Designing a nanobody against L-rhamnose mutarotase

A binder at this site has to cover greasy side chains and glycine-containing backbone while also accommodating the charged and polar groups around them. Burying nonpolar surface releases water, but burying a polar group without a partner is costly. The target is L-rhamnose mutarotase from Eubacteriales, possibly a single domain of it.

Target sequence: MEKRVWTGKILPGKLEEYIRTHQQIWPEMTEALNTQGIHNYTIWNNNDTVIGYYECESLQYADKVKQESEICKRWAELMGGIMVLDAEPETNEIKSYQQIFGHK

Starting nanobody: QVQLVESGGGLVQAGGSLRLSCAASGITSSINQMGWYRQAPGKERELVAGIVTKDGSTYYADSVKGRFTISRDNAKNTVYLQMNSLKPEDTAVYYCAAFVFSSFARFYWGQGTQVTVSS

Folding the sequences together gives this model.
Amino acid sequence: MEKRVWTGKILPGKLEEYIRTHQQIWPEMTEALNTQGIHNYTIWNNNDTVIGYYECESLQYADKVKQESEICKRWAELMGGIMVLDAEPETNEIKSYQQIFGHK
Amino acid sequence: QVQLVESGGGLVQAGGSLRLSCAASGITSSINQMGWYRQAPGKERELVAGIVTKDGSTYYADSVKGRFTISRDNAKNTVYLQMNSLKPEDTAVYYCAAFVFSSFARFYWGQGTQVTVSS
């Protein structure tokens, strides 16, 4: 089982839209998450900060399915007007996080 | 497959102004947002300002609100950062960034341009 944490900022004036789009998530987007093998996906917000966490069997597989999905592309275009992901310095990647503790 | 070229950096006295430019080339049709980041020695690269290509909406770090303005050329491949009321703490290498929110969420960076604000 693999895990991902991502972080980002909600654009000014877009918080209600961000919340509403997730509370009223497209059924096709739920299916796309299931096809990616994503489980236990949670998104947390304080002020303009958002933090996401999810689990899957393979991040590489999930990312490949996401890349090939037209639904995920439309979702990304919607999110591109609402929020920005935190960037990893000096790479082409979003900021990544290392797990340093776990407790069952 | 996106190249970014910055210009306009330099040395300026506190209270002064500079205008940075960033021209994008390559496969630019997939760019969702363009923006500026900065990195001072020994610190992490931080967001300064950004603009959404589809609707032109802008966003800023709190530390630059009211002093910096991001704008975009009508041709849509060049962004500018107007920096007014510059302070010594604005000294950094400034990087243009392009964000592609496609399936892989990619970031493209320019080479950086030095801004030095003397007191």

All structures and binding outcomes here are computed predictions, not assay measurements. Residues are numbered sequentially along each chain, without an antibody numbering scheme. Every change is in the binder, and each design is built on and compared with the reference, the best design so far, beginning with the starting nanobody.

F101G, in CDR3, likely makes a poorer binder than the reference. Phe101 lies against the target's Ala76, Met79, Gly80, Met83, Val84 and Leu85, and with glycine no reliable pose emerges. Losing the ring presumably uncovers this nonpolar patch and loosens the loop.

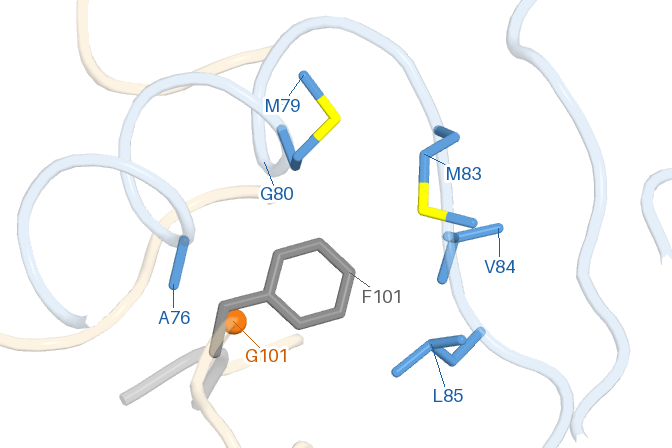
F101G beside target Ala76, Met79, Gly80 and Met83 to Leu85, with the old side chain gray, the new residue orange and the target blue. In every panel, a dashed line is a polar contact in that particular model; the discussion ignores those that don't recur across predictions.

Predicted binding by the design with F99Y, S102R, S103N and Y108L trails the reference badly. In the reference, CDR3's Phe99 rests on target Val84, and Ser103 hydrogen-bonds to the backbone of target Lys66 and Gln67, while Ser102 and Tyr108 only graze the surface. The variant has no dependable placement, and no single change can be blamed.

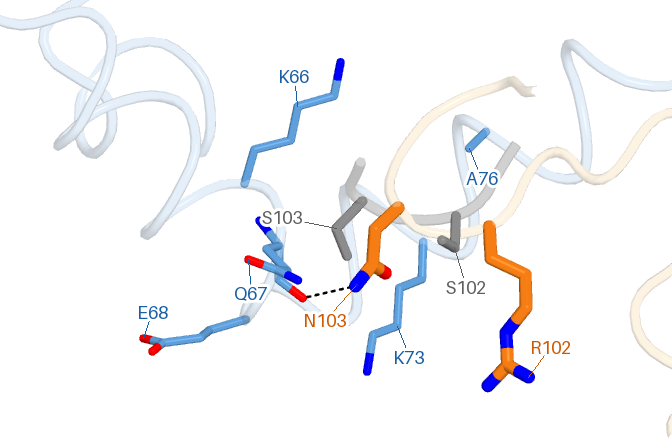
S103N and S102R near target Lys66, Gln67, Glu68, Lys73 and Ala76.

The predicted effect of F107E is a large reduction in binding. Phe107, in CDR3, contacts target Leu85, Ala87, Asn92, Glu93 and Ile94, and makes a backbone hydrogen bond with Asn92. Glutamate gives no convincing complex, plausibly because it puts a charge against nonpolar residues and near another acid.

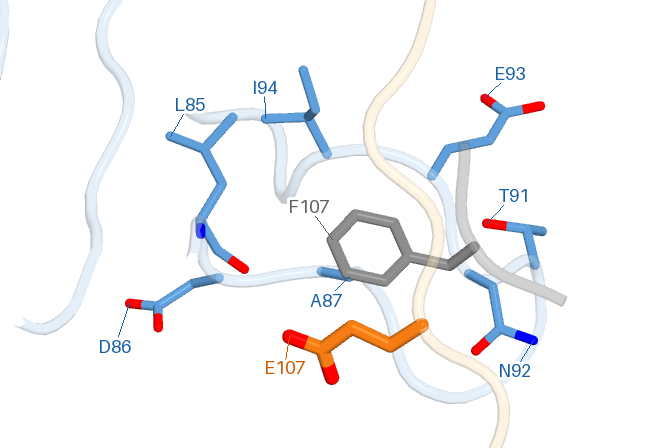
F107E beside target Leu85 to Ala87 and Thr91 to Ile94.

R106Q likely makes a much poorer binder. Arg106, in CDR3, forms a salt bridge with target Glu93, which neutral glutamine cannot keep. The pose becomes uncertain, suggesting that the charge pair helps position the starting loop.

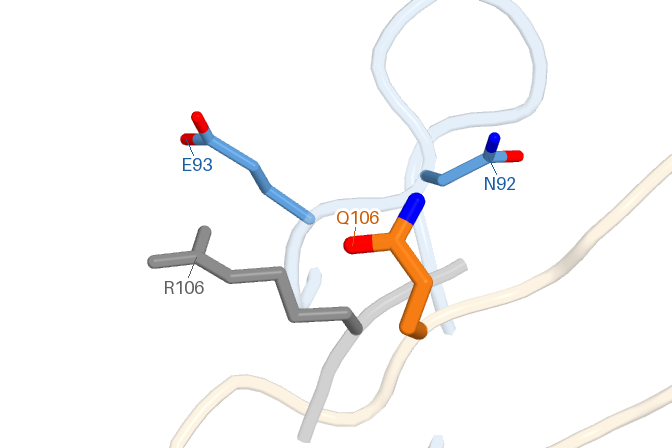
R106Q beside target Asn92 and Glu93.

Modelled binding by the F101W variant surpasses the reference. Tryptophan covers target Ala76, Met79, Gly80, Met83 and Leu85, though it gives up Val84, and binder Ser103 loses its hold on target Lys66. The larger ring may cover the patch more fully, but the contacts alone do not explain the gain. This design becomes the reference.

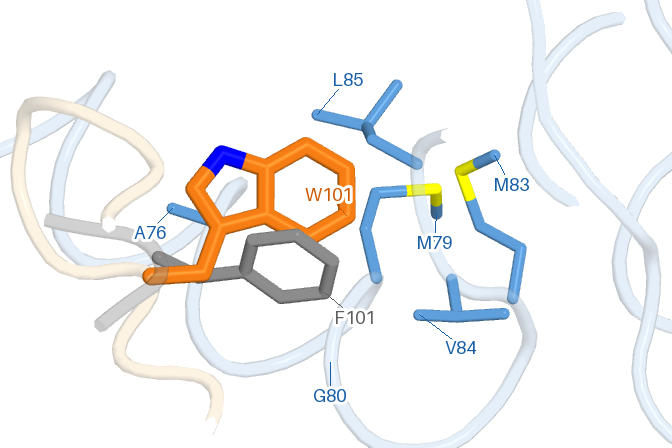
F101W against target Ala76, Met79, Gly80 and Met83 to Leu85.

The computed effect of F104M is an improvement. This CDR3 position lies against target Asp63 and Gln67 both before and after, so a flexible methionine may simply fit these polar neighbours better than a rigid ring. The reference now carries F101W and F104M.

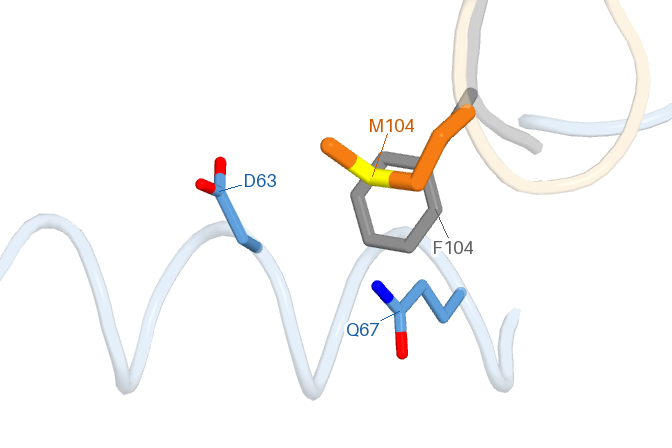
F104M beside target Asp63 and Gln67.

Y59L, S103N, M104L and R106G together likely give a far poorer binder. In the reference, Tyr59 of CDR2 sits on target Leu11 and Pro12, Ser103 on Gln67, and Met104 on Asp63 and Gln67, while Arg106 now only skims Asn92 and Glu93. Two loops are disturbed at once, and no trustworthy pose results.

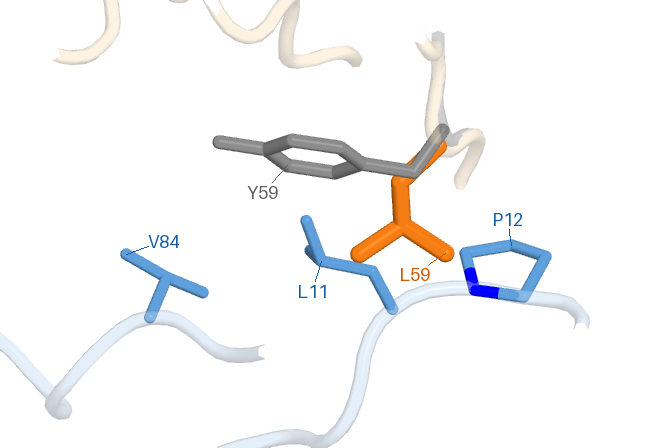
Y59L near target Leu11, Pro12 and Val84, with the variant laid onto the earlier design's pose.

Predicted binding by the S102W variant falls behind the reference. Ser102 is in marginal contact with target Lys73 and Ala76. Tryptophan settles against Lys73, and binder Val52 gains target Gly81, so the added contacts do not account for the decline.

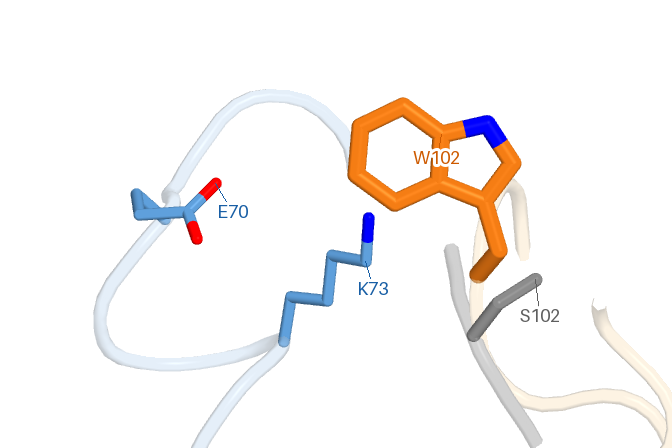
S102W near target Glu70 and Lys73.

The modelled effect of V52K, K54L, A105G and Y108R is a large reduction. The replaced residues touch the target lightly at most, whereas the new Lys52 and Leu54 in CDR2 both engage target Glu77. The binder shifts, and Gln33 in CDR1 loses target Val84 and its hydrogen bonds to the backbone of Gly80 and Met83. The new contacts seem a poor trade for that anchorage.

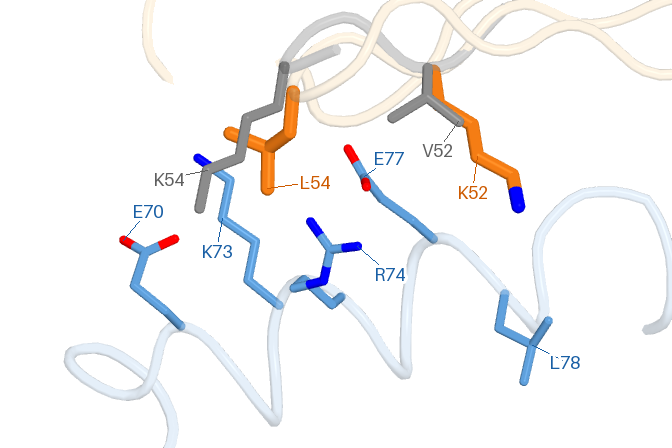
V52K and K54L near target Lys73, Arg74, Glu77 and Leu78, with the old binder laid onto the new pose.

Q33D, W101L, S102Y and Y108L likely make a much weaker binder, with no clear docking position. Aspartate cannot donate hydrogen bonds to the target backbone as Gln33 can, and leucine offers the patch around Met79 less surface than Trp101. Either might contribute, but the changes cannot be separated.

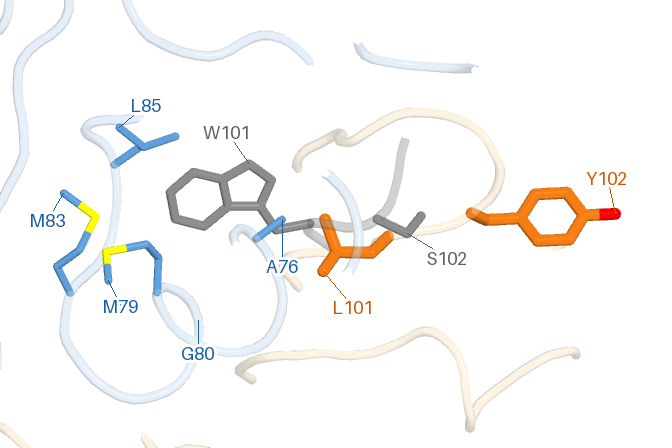
W101L and S102Y near target Ala76, Met79, Gly80, Met83 and Leu85, with the variant laid onto the earlier design's pose.

Predicted binding by the T58L variant resembles the reference. Thr58, in CDR2, just brushes target Pro12, and leucine finds no lasting partner. Elsewhere, gains at target Leu11, Pro12 and Gly81 may offset losses at Val84, Glu90 and Lys14. The change is not kept.

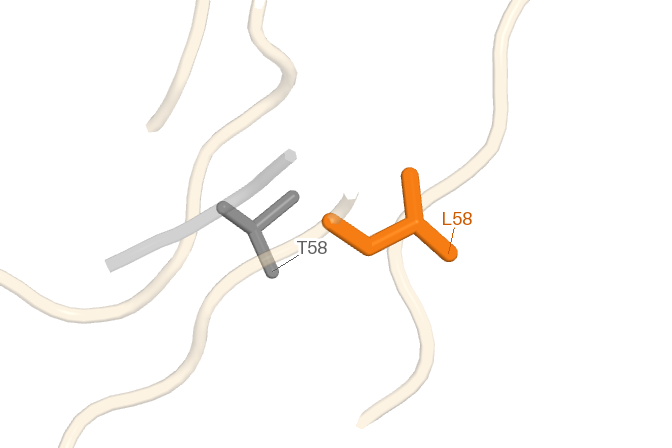
T58L, with no target residue close enough to draw.

The computed effect of A105G is a large reduction. Alanine and glycine at this CDR3 position both lightly touch target Leu85 and Ile94. Binder Gln33 loses Val84 and Met104 loses Gln67, though contacts appear at Gly81 and Lys66. The methyl group may help shape this version of the loop, since glycine frees the backbone.

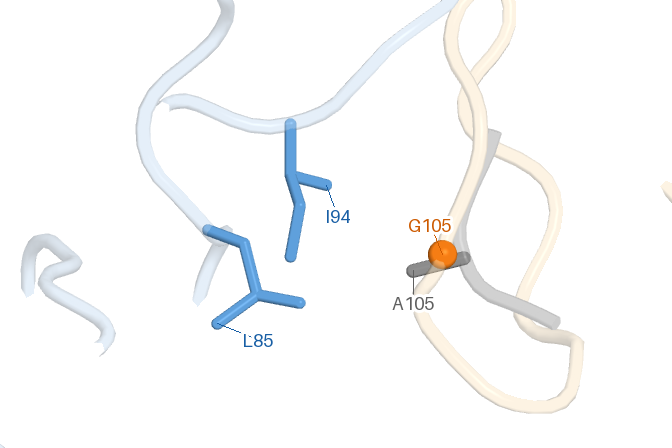
A105G beside target Leu85 and Ile94.

F107Q likely makes a far poorer binder. Phe107 here contacts target Asp86, Ala87 and Ile94 and hydrogen-bonds through its backbone to Asn92. Neutral glutamine, like glutamate, leaves the pose unresolved, which suggests that losing the ring matters even without an added charge.

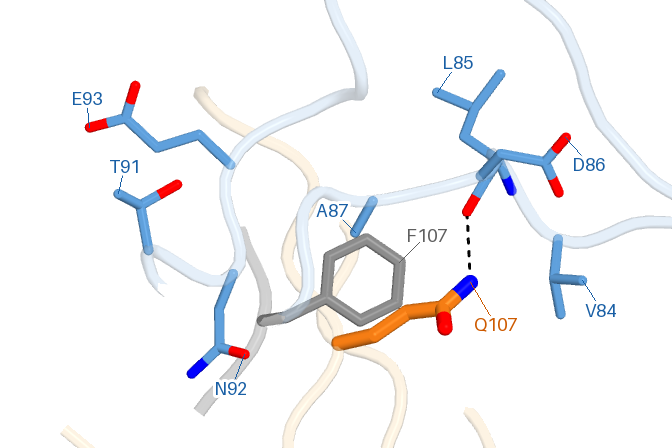
F107Q near target Val84 to Ala87 and Thr91 to Glu93.

Modelled binding by the Y108F variant trails the reference. Either ring at this CDR3 position only grazes target Asn92. Although contacts appear at target Gly80 and Gly81, binder Met104 loses Gln67 and Phe107 loses a hydrogen bond to Asn92, so the hydroxyl may support the loop indirectly.

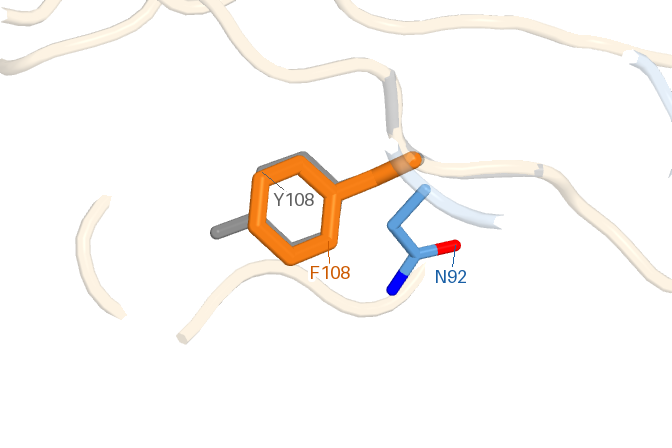
Y108F beside target Asn92.

The predicted effect of T58N, W101F, S102A and F107L is a steep reduction, with no credible pose. Thr58 and Ser102 are peripheral, but Trp101 and Phe107 cover the target around Met83 and Ala87 respectively. Shrinking both may remove too much nonpolar surface, though this combination cannot establish that.

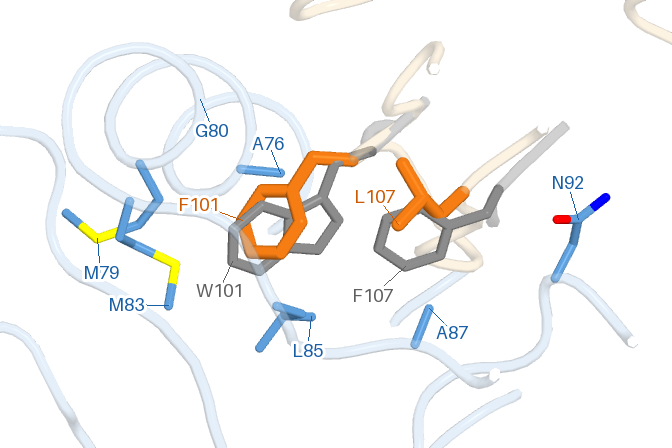
W101F and F107L near target Ala76, Met79, Met83, Leu85, Ala87 and Asn92.

K54N, Y59I, W101L and S103T likely give a much poorer binder. Lys54 has no regular partner, but Tyr59 covers target Leu11 and Pro12, Trp101 the patch around Met79, and Ser103 touches Gln67. The variant cannot be placed with confidence, perhaps because smaller aliphatic groups replace both aromatic rings.

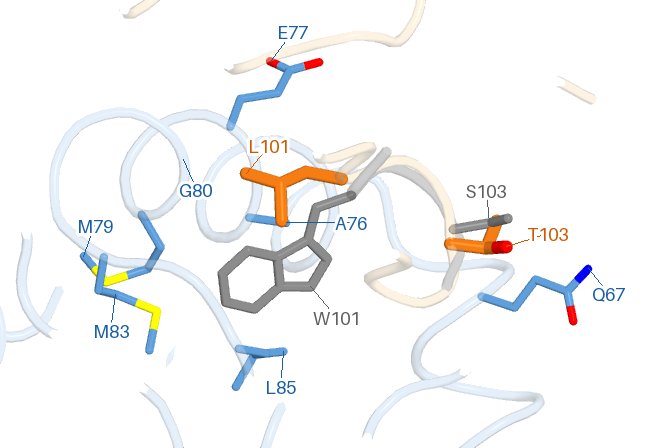
W101L and S103T near target Gln67, Ala76, Met79, Met83 and Leu85, with the variant laid onto the earlier design's pose.

Predicted binding by the design with W101F, S102W, A105G and F107W surpasses the reference. Phe101 keeps target Ala76, Met79 and Met83, trading Leu85 for Gly80. Trp102 spreads across Lys66, Gln67, Cys72, Lys73 and Ala76, far beyond serine's reach, while Gly105 stays marginal. Trp107 lies on Val84, Ala87 and Asn92, keeps the backbone pairing with Asn92, and adds a hydrogen bond to the Leu85 backbone.

S102W and A105G each lower predicted binding alone, and W101F undoes an earlier gain, so context seems to matter. A smaller ring at 101 and a more flexible loop may let the new tryptophans settle, but no change can take sole credit. All four are kept.

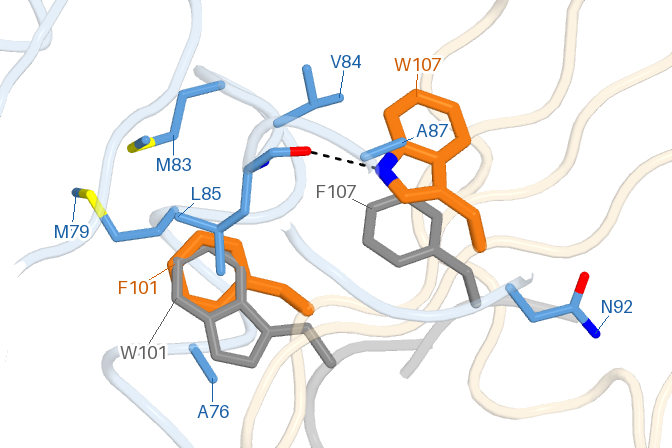
F107W and W101F beside target Ala76, Met79, Met83 to Leu85, Ala87 and Asn92.

This design is the best overall, with a confidently modelled interface and far better predicted binding than the starting nanobody, from which it differs by S102W, F104M, A105G and F107W.

Final sequence: QVQLVESGGGLVQAGGSLRLSCAASGITSSINQMGWYRQAPGKERELVAGIVTKDGSTYYADSVKGRFTISRDNAKNTVYLQMNSLKPEDTAVYYCAAFVFWSMGRWYWGQGTQVTVSS

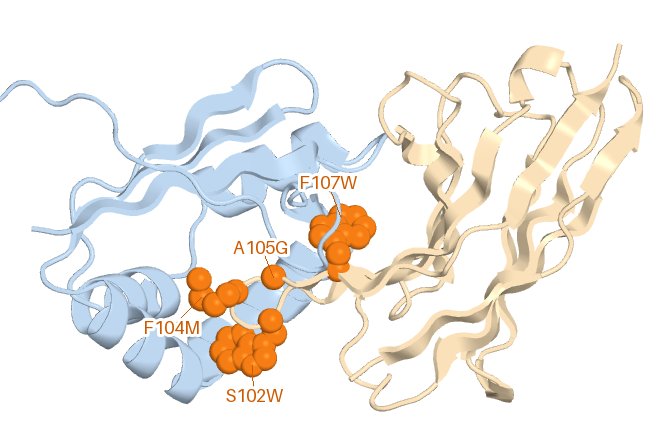
The final complex, with the target pale blue, the binder pale orange and side chains that differ from the start as orange spheres.

For this target, the predictions favor an aromatic-rich CDR3. Binder position 101 takes phenylalanine or tryptophan over the patch from target Ala76 to Met83, and 107 takes a large ring near Ala87, with its backbone paired to Asn92. Methionine suits 104 beside target Asp63, and arginine suits 106 opposite Glu93. The best model also keeps Gln33 bonded to the target backbone at Gly80 and Met83, Ser103 at Lys66, Tyr59 on Leu11 and Pro12, and Phe99 on Val84 and Leu85.

The predictions disfavor glycine at 101, glutamate or glutamine at 107, and removing the charge at 106 or the hydroxyl at 108. They favor tryptophan at 102 and glycine at 105 only within the combination that includes Phe101 and Trp107, so avoid introducing either alone.